Mutations in a minibinder against small nuclear ribonucleoprotein E

The binder covers a broad surface of small nuclear ribonucleoprotein E from Protostomia: an exposed β-strand edge, a helix on one side, an aromatic patch on the other, and a nonpolar stretch of the C-terminal tail. All structures and binding effects described here are computed, not measured.

Target sequence: MAYQGANQKVQKVMVQPINLIFRYLQNRTRVSVWLYENVNTRIEGHIVGFDEYMNLVLADAAEVHVKRGTTKNVGTIMLKGDNITLIQSKEVPVAVPAATASSS

Starting binder sequence: PNYEILGIIPLAGGSDDIILILKKKGPNQEIKREILKEMAEKMSKVAEKSAKEIAKAGSNEERLEIYERAVEEMEKIAEKAFEELAKYQ

A model of the two together, with the target as the first chain:
Amino acid sequence: MAYQGANQKVQKVMVQPINLIFRYLQNRTRVSVWLYENVNTRIEGHIVGFDEYMNLVLADAAEVHVKRGTTKNVGTIMLKGDNITLIQSKEVPVAVPAATASSS
Amino acid sequence: PNYEILGIIPLAGGSDDIILILKKKGPNQEIKREILKEMAEKMSKVAEKSAKEIAKAGSNEERLEIYERAVEEMEKIAEKAFEELAKYQ
């Protein structure tokens, strides 16, 4: 950079997975968690706890057996972070904005 | 950490990102990584297409339809990838 007086901060915001998980906890978002070692079972529930290893505590949790098409309520459980492959929100938004960037 | 983040796929609307995590240990890790990377690439294309369609939509009802279709498409992509993962269990 040619200007020595220009002390610009990094302007790009990096999305970190922990920040997204924290938002889900704050909003009590129901999620579907796809498992690494049991690919035919998903766990749905509300995130009520997590740690830096991506261990999750889910409340009102259900085991969804994809091939059987069955669901089994399992209460409150902890999922080990190393068995988590995909986390997806199950909530349908009330409104979808036309753009994610700010508009004037 | 016992995992690697392969990506975060933003869904249009900005509230429903998909987080992809790869476990760092276990057999066949390289082929499983390739399967999940391909899944992430396909999902990213769906997200990009859906964002363009949502930007052109004239009503919230249209945007919700596009959003729901994108979610269904991403779920199908993930289902196919997990069928492939099952071959290496």

Initially, binder strand 2 pairs through I19 and I21 with the backbone of target I87 and T85. Strand 1 lies against target P17 and M54, while helix 2 reaches from the tail to target W34. Each step mutates the incumbent, the best binder so far, and is compared with it.

Step 1. M39A ranks better and is carried forward. The helix 1 methionine only grazes target L86, and alanine makes no lasting contact. Elsewhere, binder I18, I21 and E75 gain contacts with target Q88, I87 and K90, while binder K23 leaves target Y36. Removing bulk may let neighbouring residues settle closer.

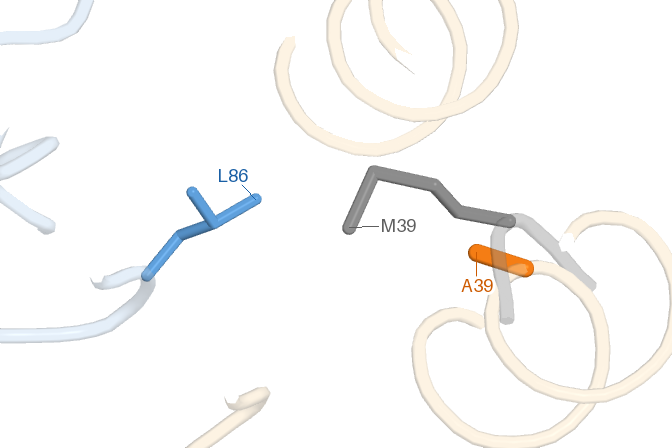
M39A beside target L86, with the old side chain gray, the new one orange and the target blue. Dashes in these pictures mark polar contacts in a single prediction; the description keeps to bonds found in a majority of the models.

Step 2. V71I+F82Y is predicted to bind worse. In helix 2, either residue at 71 merely brushes target Q88. The tyrosine adds hydrogen bonds to target T85 and the L35 backbone but loses L86. These bonds may not repay the cost of burying a hydroxyl, although neither mutation is tested alone.

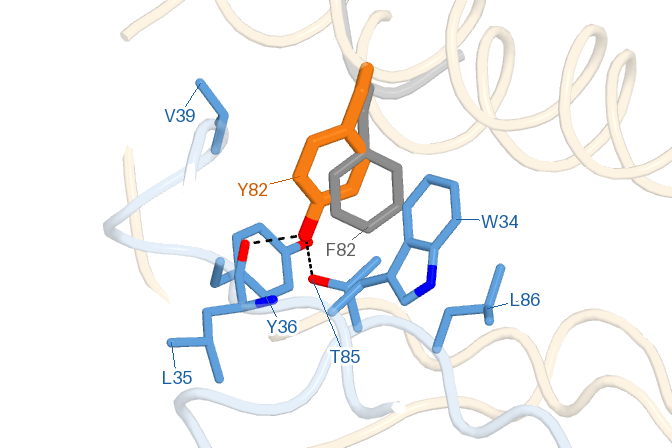
F82Y among target W34, L35, V39, T85 and L86.

Step 3. K32M ranks about the same and is not kept. The helix 1 lysine both lies against target Y36 and hydrogen-bonds to it. Methionine preserves only the packing, suggesting that the bond contributes little.

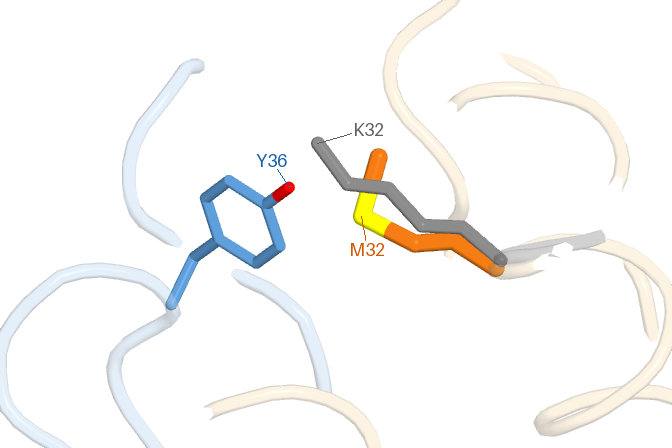
K32M next to target Y36.

Step 4. With K32I+A78Y, the design is far less likely to bind, by the model. The original residues touch target Y36 and W34, respectively, but the variant cannot be placed reliably. Tyrosine may overfill the alanine's space on helix 2, though the isoleucine could also be responsible.

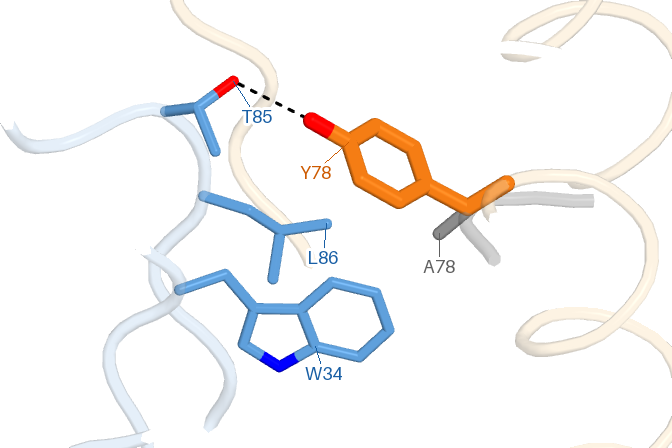
A78Y with target W34, T85 and L86.

Step 5. I19V ranks far worse. The shorter strand 2 side chain still touches target L20 but no longer packs against target I87, although the backbone hydrogen bond survives. Binder R63 and L64 also lose contacts with target V96. Strand pairing appears to need side-chain packing as support.

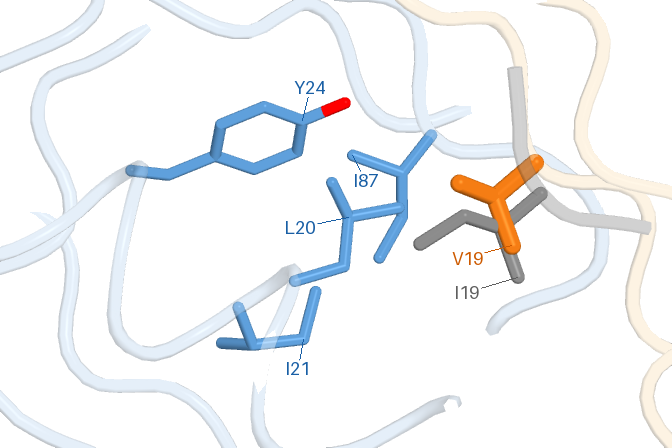
I19V among target L20, I21, Y24 and I87.

Step 6. L64R is predicted to bind worse. Leucine on helix 2 rests against P93 and V96 in the target's tail, whereas arginine only skims V92 and P93. A charged group is probably a poor match for this nonpolar stretch.

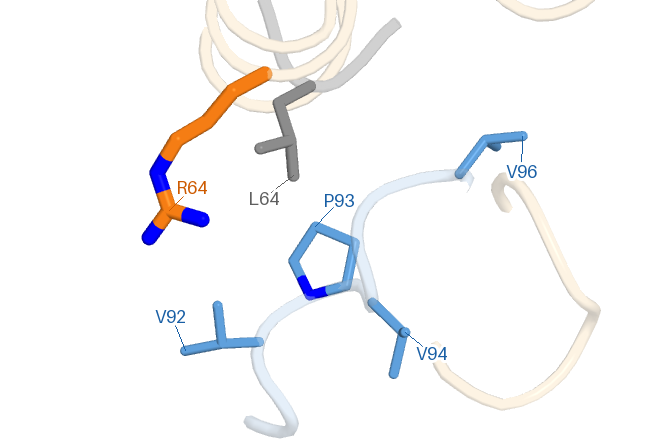
L64R beside target V92, P93, V94 and V96.

Step 7. L64K also ranks worse. Lysine gives up the packing against target P93 and V96, and binder I54 and N60 lose tail contacts too. Both substitutions suggest that the leucine helps hold the tail in place.

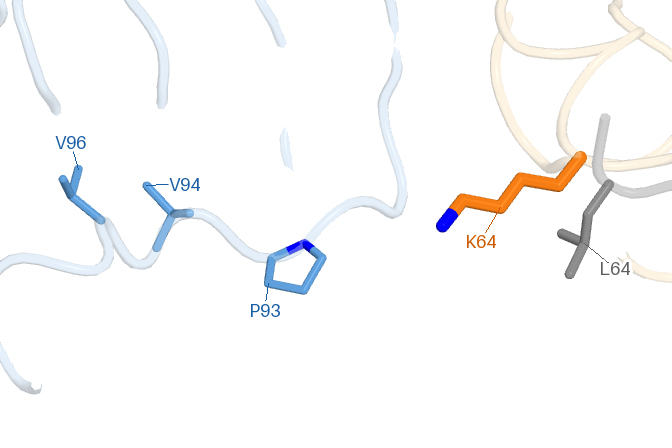
L64K beside target P93, V94 and V96.

Step 8. L22P ranks far better and becomes the incumbent. Leucine at the end of strand 2 has no stable target contact, whereas proline packs against target Y36 and D82. The pose shifts: binder I18 replaces I19 opposite target I87, and binder D16 moves from target S89 to L20 and Y24. Proline's rigid ring and lack of an amide hydrogen may favor this different strand register.

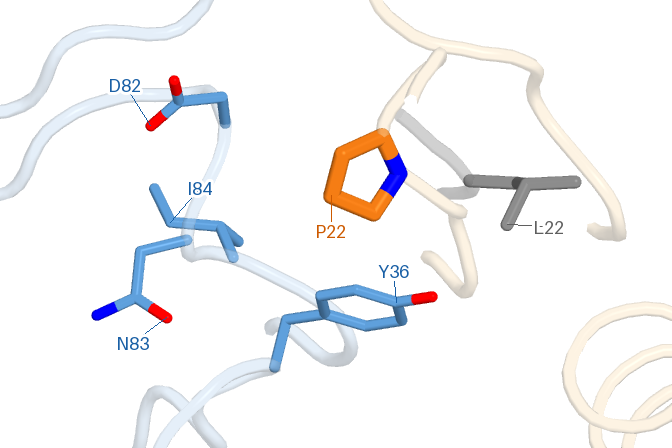
L22P with target Y36, D82, N83 and I84.

Step 9. P22Y is predicted to bind far worse. Tyrosine holds neither target Y36 nor D82, and the pose shifts, returning binder D16 to target S89. This partial reversal supports the idea that proline sets the strand's position.

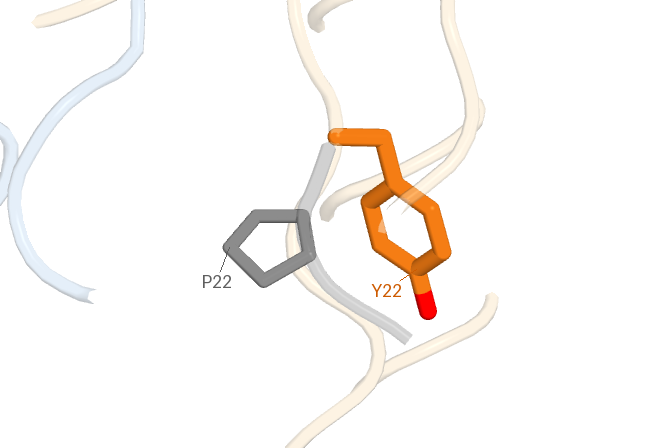
P22Y, with the previous binder superimposed on the variant's pose.

Step 10. Y3K+D17F leaves the ranking essentially unchanged, so the incumbent stays. Lysine in strand 1 retains target M54 and adds G81, while phenylalanine in strand 2 touches target Q88 as aspartate does. Both sites seem tolerant, unless opposing effects cancel.

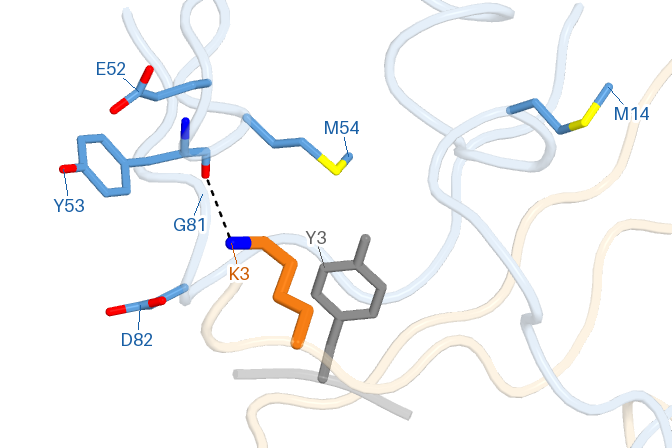
Y3K near target E52, Y53, M54 and G81.

Step 11. By the model, Y67W+F82V is far less likely to bind. On helix 2, tryptophan keeps target P93 but loses V96, and valine keeps target W34 and V39 but loses T85. Binder N60 also loses its hydrogen bonds to the tail. Either mutation, or both, could account for the drop.

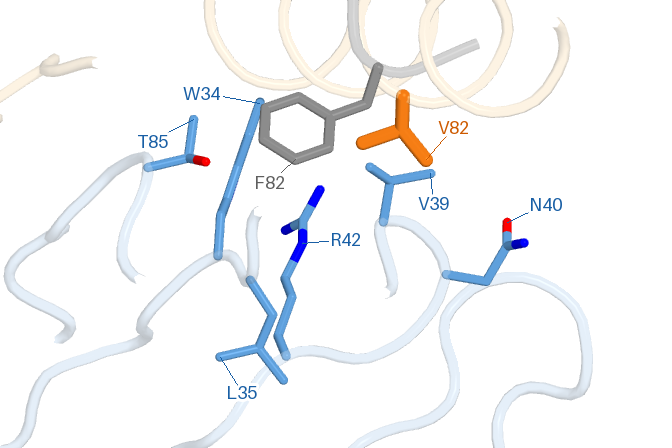
F82V among target W34, V39 and T85.

Step 12. P22R ranks worse. Arginine finds no lasting replacement for the packing against target Y36 and D82, despite a charge complementary to the aspartate. Binder L20 also loses packing against target I84 and T85. Shape seems to matter more here than charge.

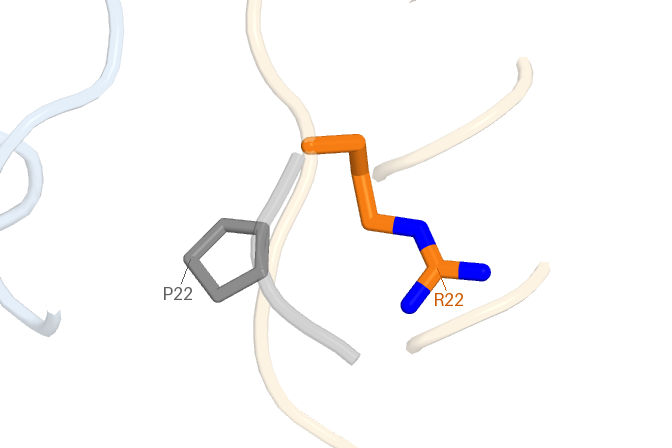
P22R, with the previous binder overlaid on the variant's pose.

Step 13. Y3F+A86I is predicted to bind worse. Phenylalanine keeps target M54 and adds Y53, and isoleucine near the end of helix 2 packs against target V39, which alanine scarcely reaches. These added contacts do not explain the result.

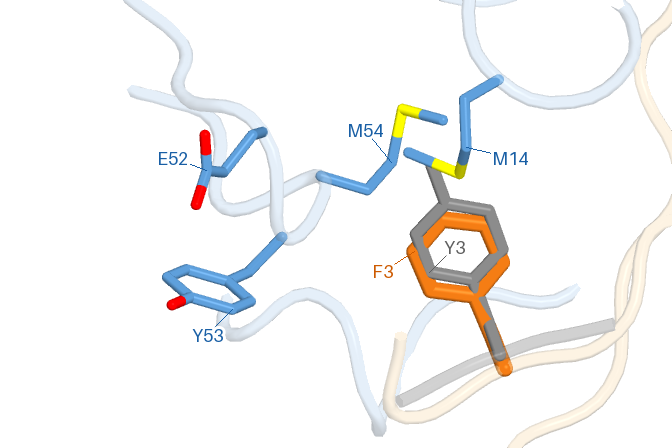
Y3F with target M14, E52, Y53 and M54.

Step 14. I18K ranks far worse. The strand 2 isoleucine lies against target L20 and pairs with the backbone of target I87; with lysine, no dependable binding arrangement emerges. The likely cause is a charge placed at a hydrophobic site beside the paired strands.

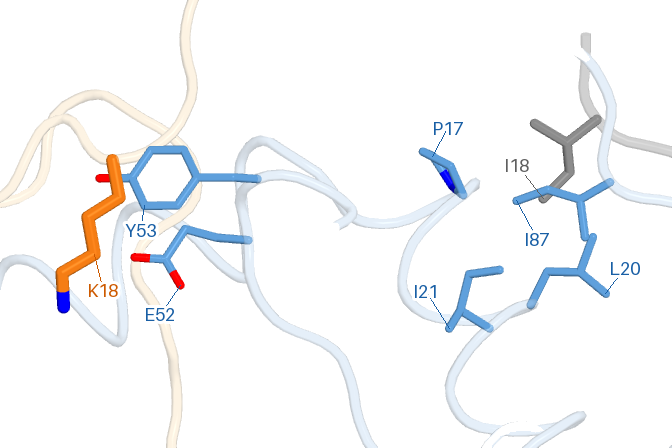
I18K, overlaid on the earlier pose, near target P17, L20, I21 and I87.

Step 15. I5V+D16Y is predicted to bind better, and both mutations are kept. Valine preserves the strand 1 contact with target P17. Tyrosine gives up a salt bridge to target R23 but retains the packing against target L20 and the backbone hydrogen bond to Y24. An aromatic ring may suit this helix face, but the two mutations cannot be credited separately.

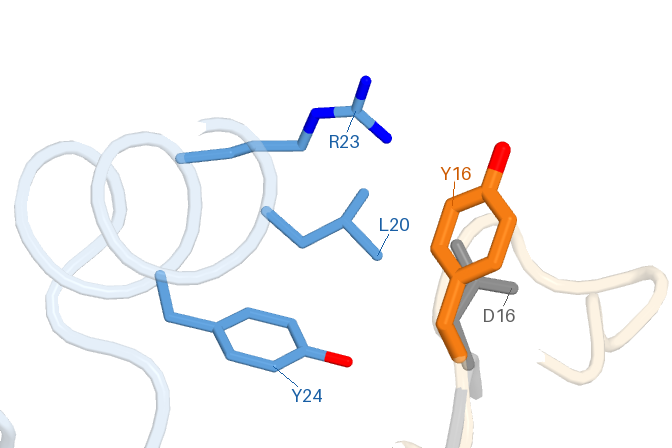
D16Y beside target L20, R23 and Y24.

Step 16. I19L ranks about level with the incumbent and is not adopted. In the shifted register, this isoleucine only brushes target T85 and L86. Leucine packs against both, yet the closer contact brings no predicted benefit.

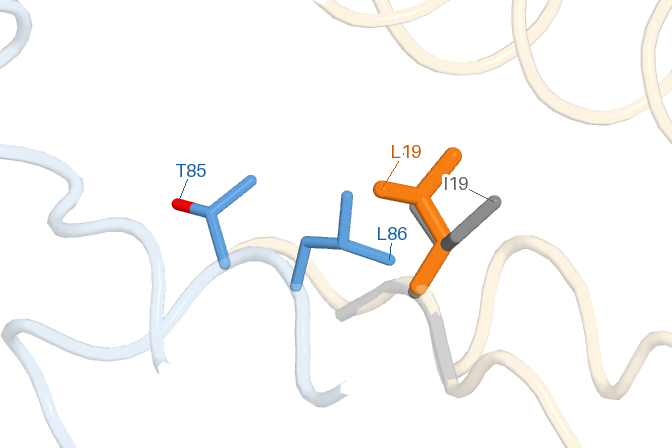
I19L next to target T85 and L86.

Step 17. A12E+P22L ranks far worse. The loop alanine lightly touches target V96 and P97, while glutamate makes no stable contact. Leucine loses target Y36 and D82, the pose shifts, and binder Y16 and I18 leave target L20. Steps 8, 9 and 12 implicate the loss of proline, though glutamate may contribute.

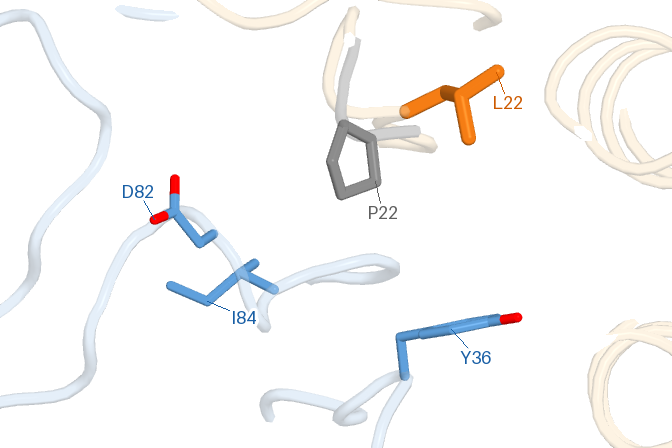
P22L with target Y36, D82 and I84.

Step 18. S15N+E48V is about as likely to bind, by the model, and is not retained. Serine in strand 2 hardly reaches target Y24 and S89, whereas asparagine hydrogen-bonds to S89 and the E91 backbone. Position 48 on helix 1 stays off the interface. The new bonds may simply replace bonds to water.

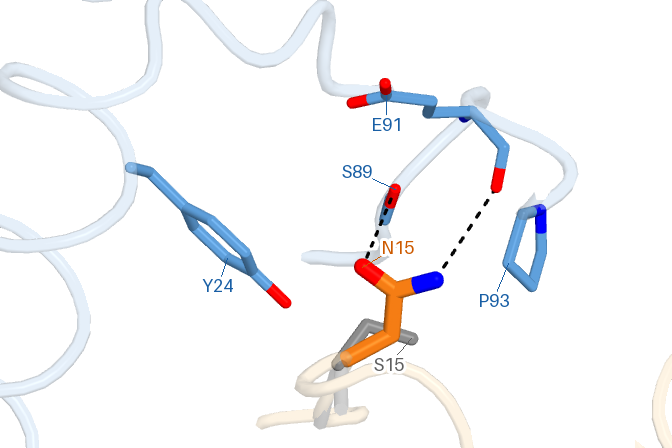
S15N near target Y24, S89, E91 and P93.

The best design is the incumbent from step 15. It carries I5V+D16Y+L22P+M39A, ranks far better than the start and has a confidently predicted interface.

Final binder sequence: PNYEVLGIIPLAGGSYDIILIPKKKGPNQEIKREILKEAAEKMSKVAEKSAKEIAKAGSNEERLEIYERAVEEMEKIAEKAFEELAKYQ

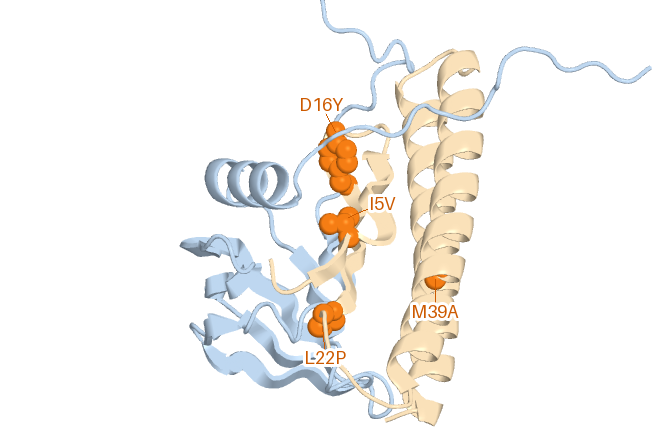
The final complex, with the target pale blue, the binder pale orange and side chains that differ from the start as orange spheres.

The predictions favor a binder strand that pairs with target I87 and T85 through hydrophobic I18 and L20, and ends in P22 against target Y36 and D82. On one side, binder V5, I8 and Y16 cover the helix at target P17 and L20. On the other, small A78 and aromatic F82 of the binder meet target W34, while acidic E75 and E79 form salt bridges with target R42. Binder L64 and Y67 offer the tail a nonpolar surface, N60 and R63 hydrogen-bond to its backbone, and alanine is preferred to methionine at binder position 39.

The predictions disfavor positive charge at binder positions 18 and 64, replacing P22, and shortening the side chain opposite target I87. Changes at binder positions 67, 78 and 82 warrant caution, although that evidence comes only from paired mutations. Extra hydrogen bonds or packing contacts do not reliably improve predicted binding.